The surface this binder covers is mostly helix, with greasy side chains lying between charged ones. It belongs to a plasmid stabilization system protein from the Parcubacteria group, possibly a single domain of it.

The target's sequence: MDNVSKFVASLPEKDRLRIIETLAFIRGGQTSGLDIKKLKGYADIFRVRVGKYRIICRKQEPYRFIIIKVTHRNDTTYNF

The binder is a nanobody, and it starts as: EVQLVESGGGLVQAGGSLRLSCVASGISISNYANAWYRQPPGNERDWVATIVDDLTFYADSVKGRFTVSRDNAKNTLYLQMNSLEPEDTATYYCWDGDNRIWGQGTLVTVSS

Backbone model:
């Protein structure tokens, strides 16, 4: 947790709902409609853009992701 | 058959507490996202709380007062509602995001 839940809880409700919906899609492996890209230097780390935010996730199986982090889009820190 | 059944609603005084339950059958709620929504009389459905894996999220109107949780062994989603206010009066619905199904709803009435 708890950094993901704390960060998302600090957002305006509209942004929070967009992030939550995207988290549910990622968790369910339904990423084809998302702005998703693999991070350079990592075999299994992806980022998903949602407005001014990014969701960082790790691919576990062909159709399954684990949520690692949610940050502002301008955050350049990729500590995993 | 796939269904969600809410229970635990009723009449309660302002400041009181209620615990809602949503029992799923024919599906497992542990796999994806589950949520609580509520529909105040004469109004549109409003989001209340969501659980994705172990992550929980809340609408500003209920933050600090309501807690969503799941018991995977009982295939049950819960909503603990504390410090209830008249504005919390609504029919509360359980939602399963994977199967895109709603429960029948349970009425909560909060009197002043």
């Amino acid at each position: 947790m708890d950094n993901v839940s704390k960060f998302v809880a600090s957002l305006p409700e509209k942004d929070r709902l967009r992030i939550i919906e995207t988290l549910a899609f990622i968790r369910g492996g339904q990423t084809s409609g998302l702005d998703i890209k693999k991070l350079k230097g990592y075999a299994d780390i992806f980022r998903v853009r949602v407005g001014k935010y990014r969701i960082i996730c790790r691919k576990q199986e062909p159709y399954r992701f684990i949520i690692i982090k949610v940050t502002h889009r301008n955050d350049t820190t990729y500590n995993f | 058959e796939v269904q969600l059944v809410e229970s635990g609603g009723g009449l309660v005084q302002a400041g009181g507490s209620l615990r809602l339950s949503c029992v799923a059958s024919g599906i497992s709620i542990s796999n994806y996202a589950n949520a609580w929504y509520r529909q105040p009389p004469g109004n549109e459905r409003d989001w209340v709380a969501t659980i994705v894996d172990d992550l929980t999220f809340y609408a500003d109107s209920v933050k600090g007062r309501f807690t969503v949780s799941r018991d995977n062994a009982k295939n049950t989603l819960y909503l603990q509602m504390n410090s209830l206010e008249p504005e919390d009066t609504a029919t509360y619905y359980c939602w399963d995001g994977d199967n895109r199904i709603w429960g029948q709803g349970t009425l909560v009435t909060v009197s002043s």

Residues are numbered straight along each chain, not by an antibody scheme. All structures here are computed, and every change in binding is a model's prediction, not a measurement.

At the start, the nanobody leans on CDR2 and the nearby framework. Its Trp47 lies across the target's Glu13, Arg16, Leu17 and Ile20, and its Phe57 rests on Val8, Ile20 and Leu23. Its Asp53 and Asp60 form salt bridges with the target's Arg27 and Arg16, respectively. Each candidate edits the best design so far, called the reference, and is compared with it.

The first candidate changes Ala59 to Val in CDR2, and the predicted interaction with the target is weakened. Either side chain only grazes the target's Glu13 and Arg16, but with valine the binder's Trp47 stops packing against Glu13, and its Asp60 loses a backbone hydrogen bond to the same residue. The branched side chain may be nudging its neighbours out of place.

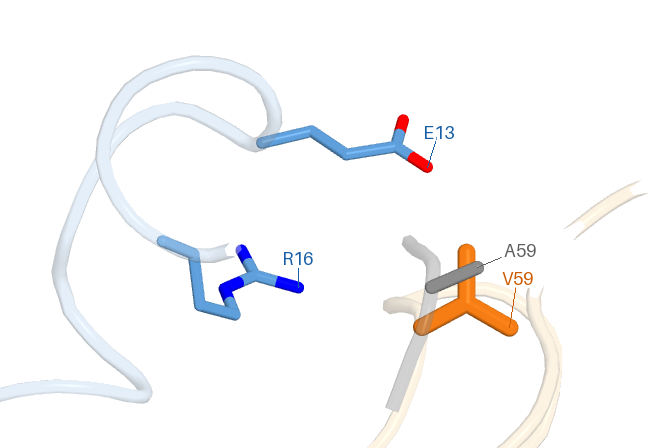
Ala59 to Val beside Glu13 and Arg16, with the old side chain in gray, the new one in orange and target residues in blue. Here and below, any dashes link polar atoms that lie close in one sampled model; a bond that most other predictions lack is treated as absent in the text.

Introduce Val52 to Ile, also in CDR2, and what you get is an improvement in predicted binding. Valine packs only against the target's Arg27, while isoleucine, one carbon larger, also reaches Leu23 and Ala24. It probably fills a little spare room against this nonpolar part of the helix. This candidate becomes the reference.

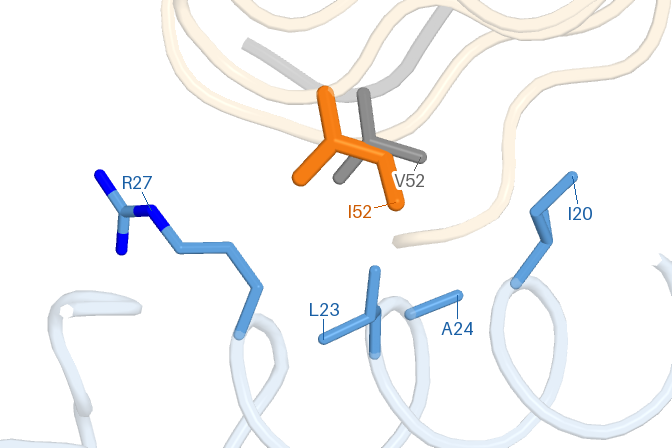
Val52 to Ile with the target's Ile20, Leu23, Ala24 and Arg27.

The next candidate combines Ser30 to Glu and Asn31 to Phe in CDR1 with Gly97 to Ile in CDR3. On this prediction, the trio would make binding no different. The binder's position 30 stays clear of the target, Phe31 just brushes Arg27 and Arg64, and Ile97 gains a contact with Ala24. That extra touch brings no net benefit here, and the edits are set aside.

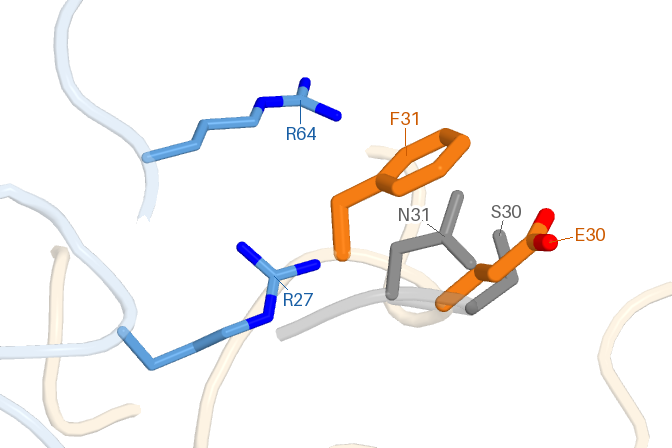
Asn31 to Phe and Ser30 to Glu near the target's Arg27 and Arg64.

In terms of modelled binding, Asp98 to Asn in CDR3 is neither a gain nor a loss. Neither residue makes a lasting contact with the target, so removing the charge seems to matter little in this setting. The reference keeps its aspartate.

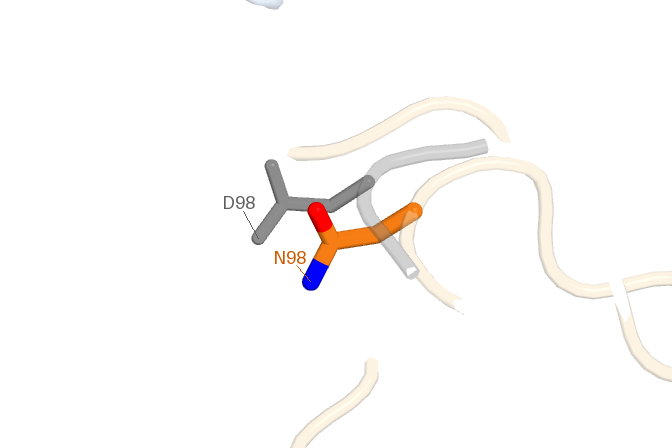
Asp98 to Asn, with no target residue near enough to draw.

Leu55 to Val in CDR2, compared with the reference, is predicted to reduce affinity. Leucine sits against the target's Val4, whereas the shorter valine meets Met1 and Ser5. Other contacts rearrange too: the binder's Ile52 trades Ala24 for Met1, its Phe57 trades Leu23 for Ser5, and its Trp95 picks up Ala24. Leucine's reach may be what keeps the loop well seated on the hydrophobic patch.

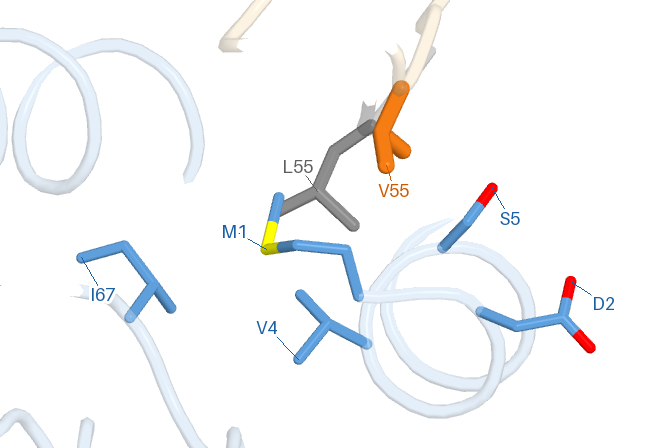
Leu55 to Val among the target's Met1, Asp2, Val4, Ser5 and Ile67.

In the candidate that brings together Ala33 to Gly in CDR1, Gly97 to Ile and Asp98 to Asn, the predicted interaction is strengthened. Position 33 largely lets go of the target's Ala24, while the two CDR3 positions, previously out of contact, move in. Ile97 packs against Glu21 and Ala24. Asn98 lies against Ala24 and Gln30, hydrogen bonds to the backbone of Ala24, and bonds to Gln30 through both backbone and side chain.

Elsewhere, the binder's Arg100 gains a salt bridge with Glu21 and its Ile52 reaches Ile20, though Asp60 loses its backbone bond to Glu13. Perhaps removing the methyl group at position 33 lets CDR3 settle closer, since Asn98 alone found no partner. No edit can take sole credit, and all three go into the new reference.

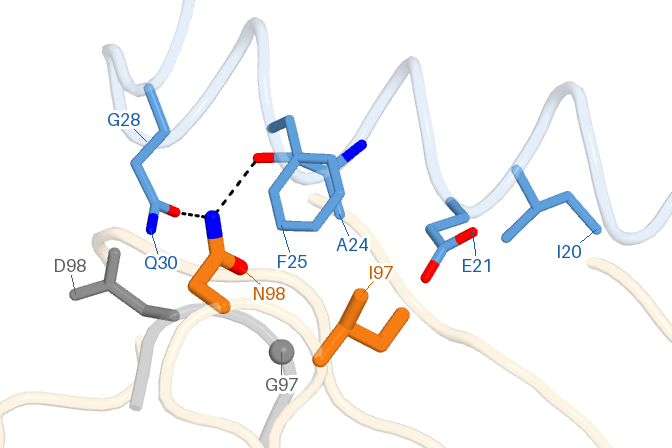
Asp98 to Asn and Gly97 to Ile, with the old binder laid onto the new pose, by the target's Ile20, Glu21, Ala24, Phe25, Gly28 and Gln30.

Change Asn98 to Leu and the model returns a decline in binding. Leucine finds the target's Phe25 and Gly28, but the hydrogen bonds to Ala24 and Gln30 disappear. The binder's Arg100 also loses its salt bridge, while Asp60 regains its bond to Glu13. Greasy contact appears to be a poor substitute for an amide that can both donate and accept hydrogen bonds.

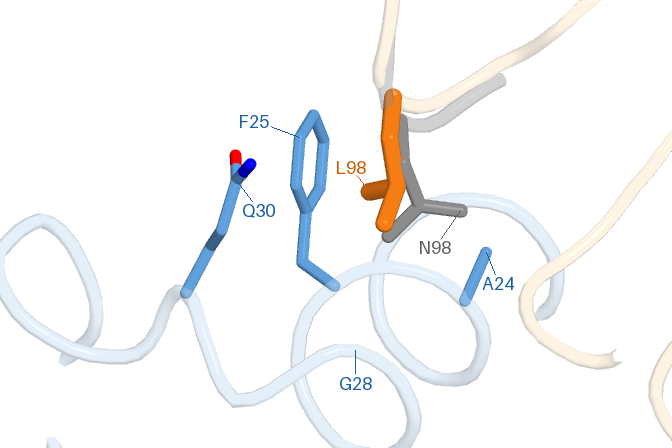
Asn98 to Leu with the target's Ala24, Phe25, Gly28 and Gln30.

Arg100 to Lys in CDR3 would, on this prediction, leave binding about where it is. Lysine keeps the positive charge but makes no stable contact, so the salt bridge with the target's Glu21 goes. That pairing evidently contributes little, as is common for salt bridges exposed to water. Arginine stays in the reference.

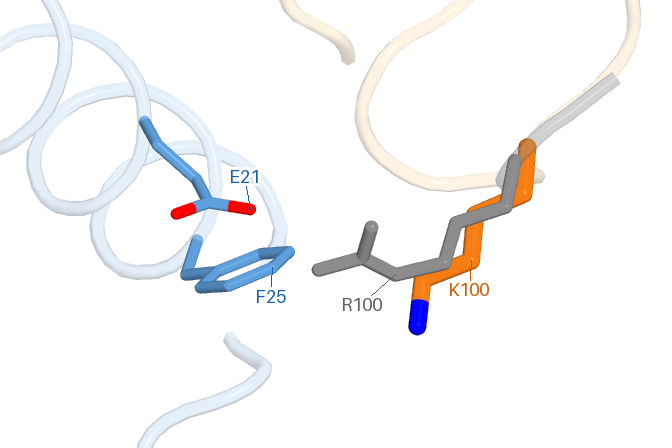
Arg100 to Lys near the target's Glu21 and Phe25.

For predicted binding, the combination of Thr56 to Leu, Phe57 to Val and Asn98 to Ser is a step backward. Position 56 loses its faint touch on the target's Ser5. Val57 keeps Val8 and Ile20 and adds Arg16, but no longer reaches Leu23, and Ser98 retains only a backbone bond to Gln30. The smaller side chains at 57 and 98 are both plausible causes, and this candidate cannot separate them.

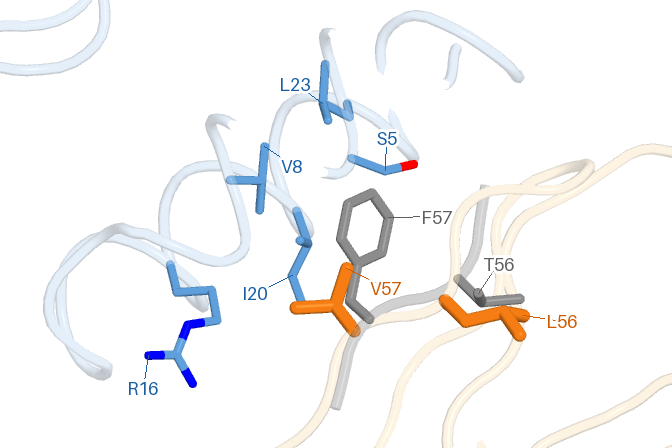
Phe57 to Val and Thr56 to Leu with the target's Ser5, Val8, Arg16, Ile20 and Leu23.

Asn99 to His in CDR3 is expected to preserve the reference's affinity. Although it sits next to the well-connected Asn98, this position engages the target with neither side chain. The edit is not kept.

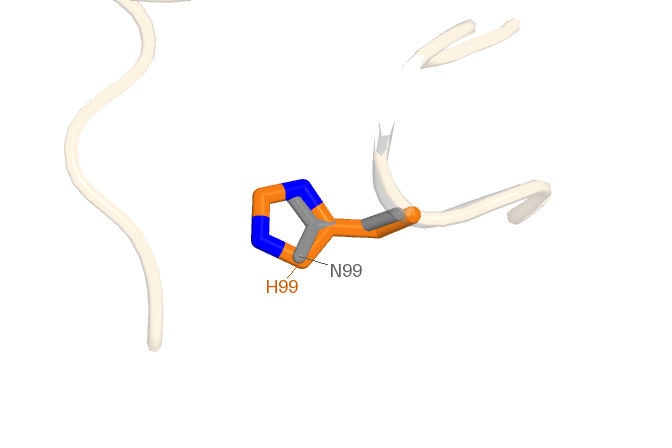
Asn99 to His, with no target residue close enough to show.

In the candidate carrying Asn31 to Phe, Asn99 to His and Arg100 to Lys, the modelled interaction is preserved. Phe31 packs against the target's Arg64, where asparagine only skimmed Arg27 and Gly28. His99 and Lys100 again stay out of contact. Aromatic rings often lie well against arginine, but this one yields no net gain, and the reference stands.

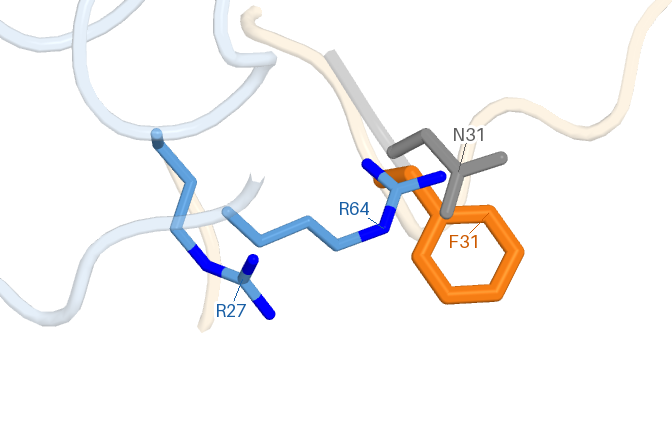
Asn31 to Phe beside the target's Arg27 and Arg64.

Introduce Thr50 to Leu, Phe57 to Ser and Ile97 to Glu, and you get a steep decline in predicted binding. The model cannot place this binder with confidence, so only the old contacts offer clues. Thr50 and Phe57 both rested on the target's Ile20, and Ile97 lay against Glu21 and Ala24. Leucine may crowd position 50, serine removes a large hydrophobic ring, and glutamate could put a negative charge beside Glu21. Any of these might contribute.

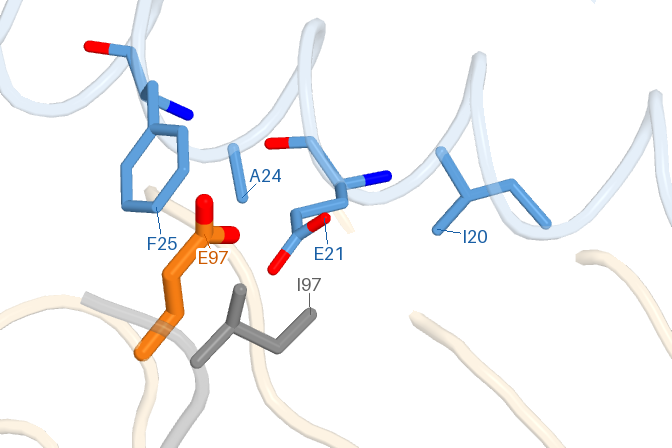
Ile97 to Glu, with the variant laid onto the earlier design's pose, by the target's Ile20, Glu21, Ala24 and Phe25.

According to the model, Ser30 to Glu, Asn31 to Asp and Asn98 to Pro would together make binding weaker. Asp31 gains a salt bridge with the target's Arg64, but the binder's position 30 loses the backbone hydrogen bond it makes to Arg27 in the reference. Pro98, which has no hydrogen bond donor, only brushes Ala24 and Gln30. The lost bonds may outweigh the new charge pair, though no edit is isolated here.

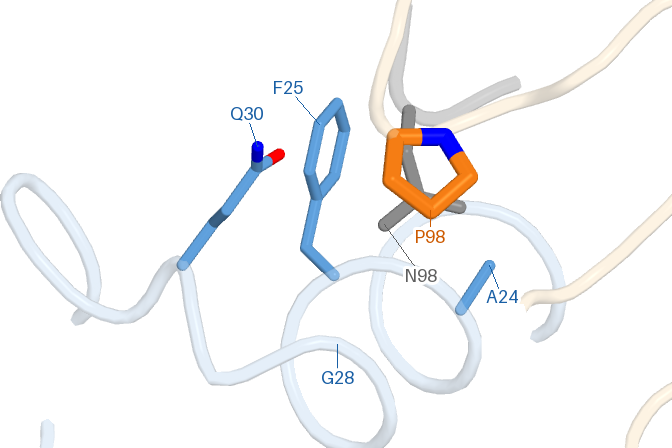
Asn98 to Pro with the target's Ala24, Phe25, Gly28 and Gln30.

As far as computed binding goes, Tyr58 to Arg in CDR2 is level with the reference. This position bonds to the target's Arg16 through its backbone, which arginine does equally well. That probably explains why so different a side chain is tolerated. Tyrosine stays.

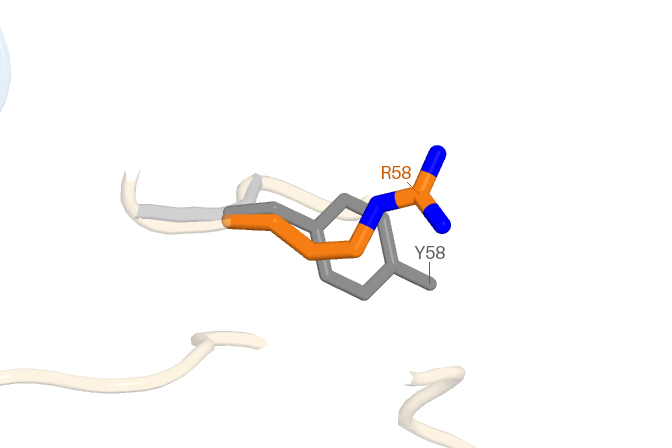
Tyr58 to Arg, with no target residue drawn because none is close enough.

The set of Ser30 to Gly, Ile52 to Tyr and Tyr58 to Trp is predicted to reduce affinity sharply. Trp58 keeps the backbone bond to the target's Arg16, but Gly30 loses the one to Arg27, and Tyr52 gives up Ile20. Nearby, the binder's Asp53, Leu55 and Phe57 stop packing against Arg27, Val4 and Leu23, respectively. A few new contacts, including a hydrogen bond from its Tyr37 to Glu21, do not compensate. The pattern suggests that tyrosine is too bulky for position 52, although the other edits may share the blame.

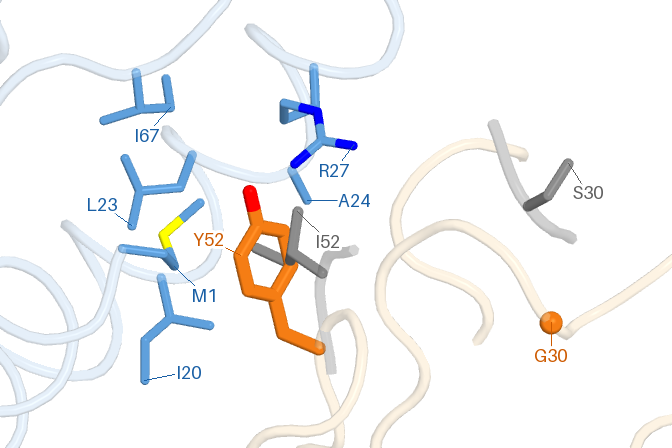
Ile52 to Tyr and Ser30 to Gly with the target's Met1, Ile20, Leu23, Ala24, Arg27 and Ile67.

In the Asn98 to Thr candidate, the predicted interaction is weakened. Threonine packs against the target's Ala24, Phe25 and Gln30 but makes none of asparagine's hydrogen bonds. As with leucine, the binder's Arg100 loses its salt bridge and Asp60 recovers its bond to Glu13. Being polar is apparently not enough here, and the amide's reach and geometry seem to count.

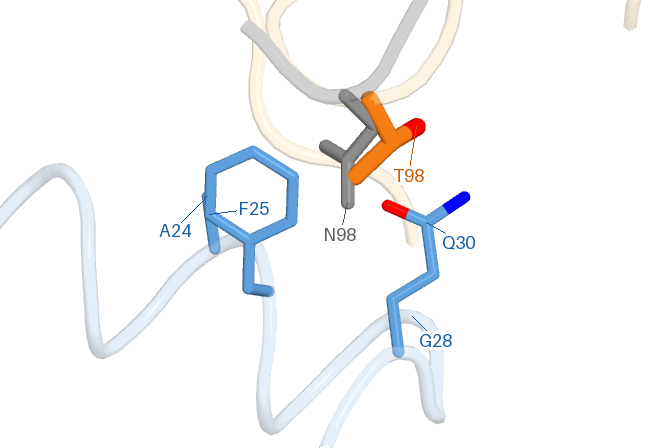
Asn98 to Thr with the target's Ala24, Phe25, Gly28 and Gln30.

The best design overall carries Ala33 to Gly, Val52 to Ile, Gly97 to Ile and Asp98 to Asn. It is predicted to bind better than the starting nanobody, with moderate confidence in the modelled interface.

Its sequence: EVQLVESGGGLVQAGGSLRLSCVASGISISNYGNAWYRQPPGNERDWVATIIDDLTFYADSVKGRFTVSRDNAKNTLYLQMNSLEPEDTATYYCWDINNRIWGQGTLVTVSS

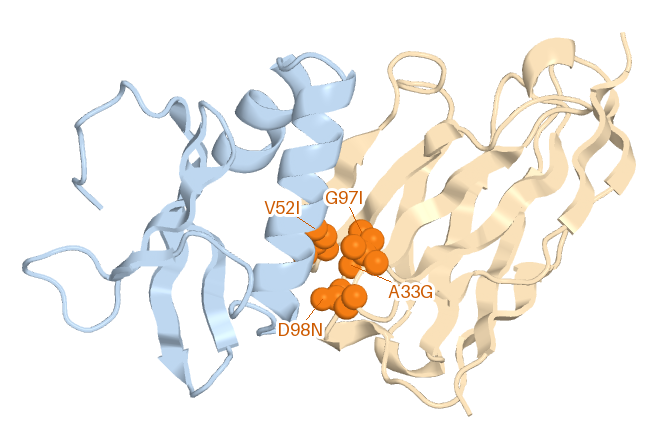
The final complex, with the target in pale blue, the binder in pale orange and the side chains that differ from the start as orange spheres.

For this target, the predictions favor hydrophobic cover over Val4, Val8, Ile20, Leu23 and Ala24. On the binder, that means a mid-sized aliphatic isoleucine at 52, leucine's reach at 55 and probably a large ring at 57, supported by Trp47 and Thr50. Asp53 and Asp60 meet the target's Arg27 and Arg16, though neither was varied. In CDR3, the model prefers asparagine at 98, hydrogen bonding to the target's Ala24 and Gln30, in the company of the binder's Gly33 and Ile97.

Binder positions 31, 58, 99 and 100 look more forgiving, with no predicted reward for the replacements tried. The predictions argue against valine at 55 or 59 and against giving up the amide at 98. Less certainly, because these edits came in groups, they also discourage a bulky ring at 52, a small residue at 57, leucine at 50 and a negative charge at 97, beside the target's Glu21.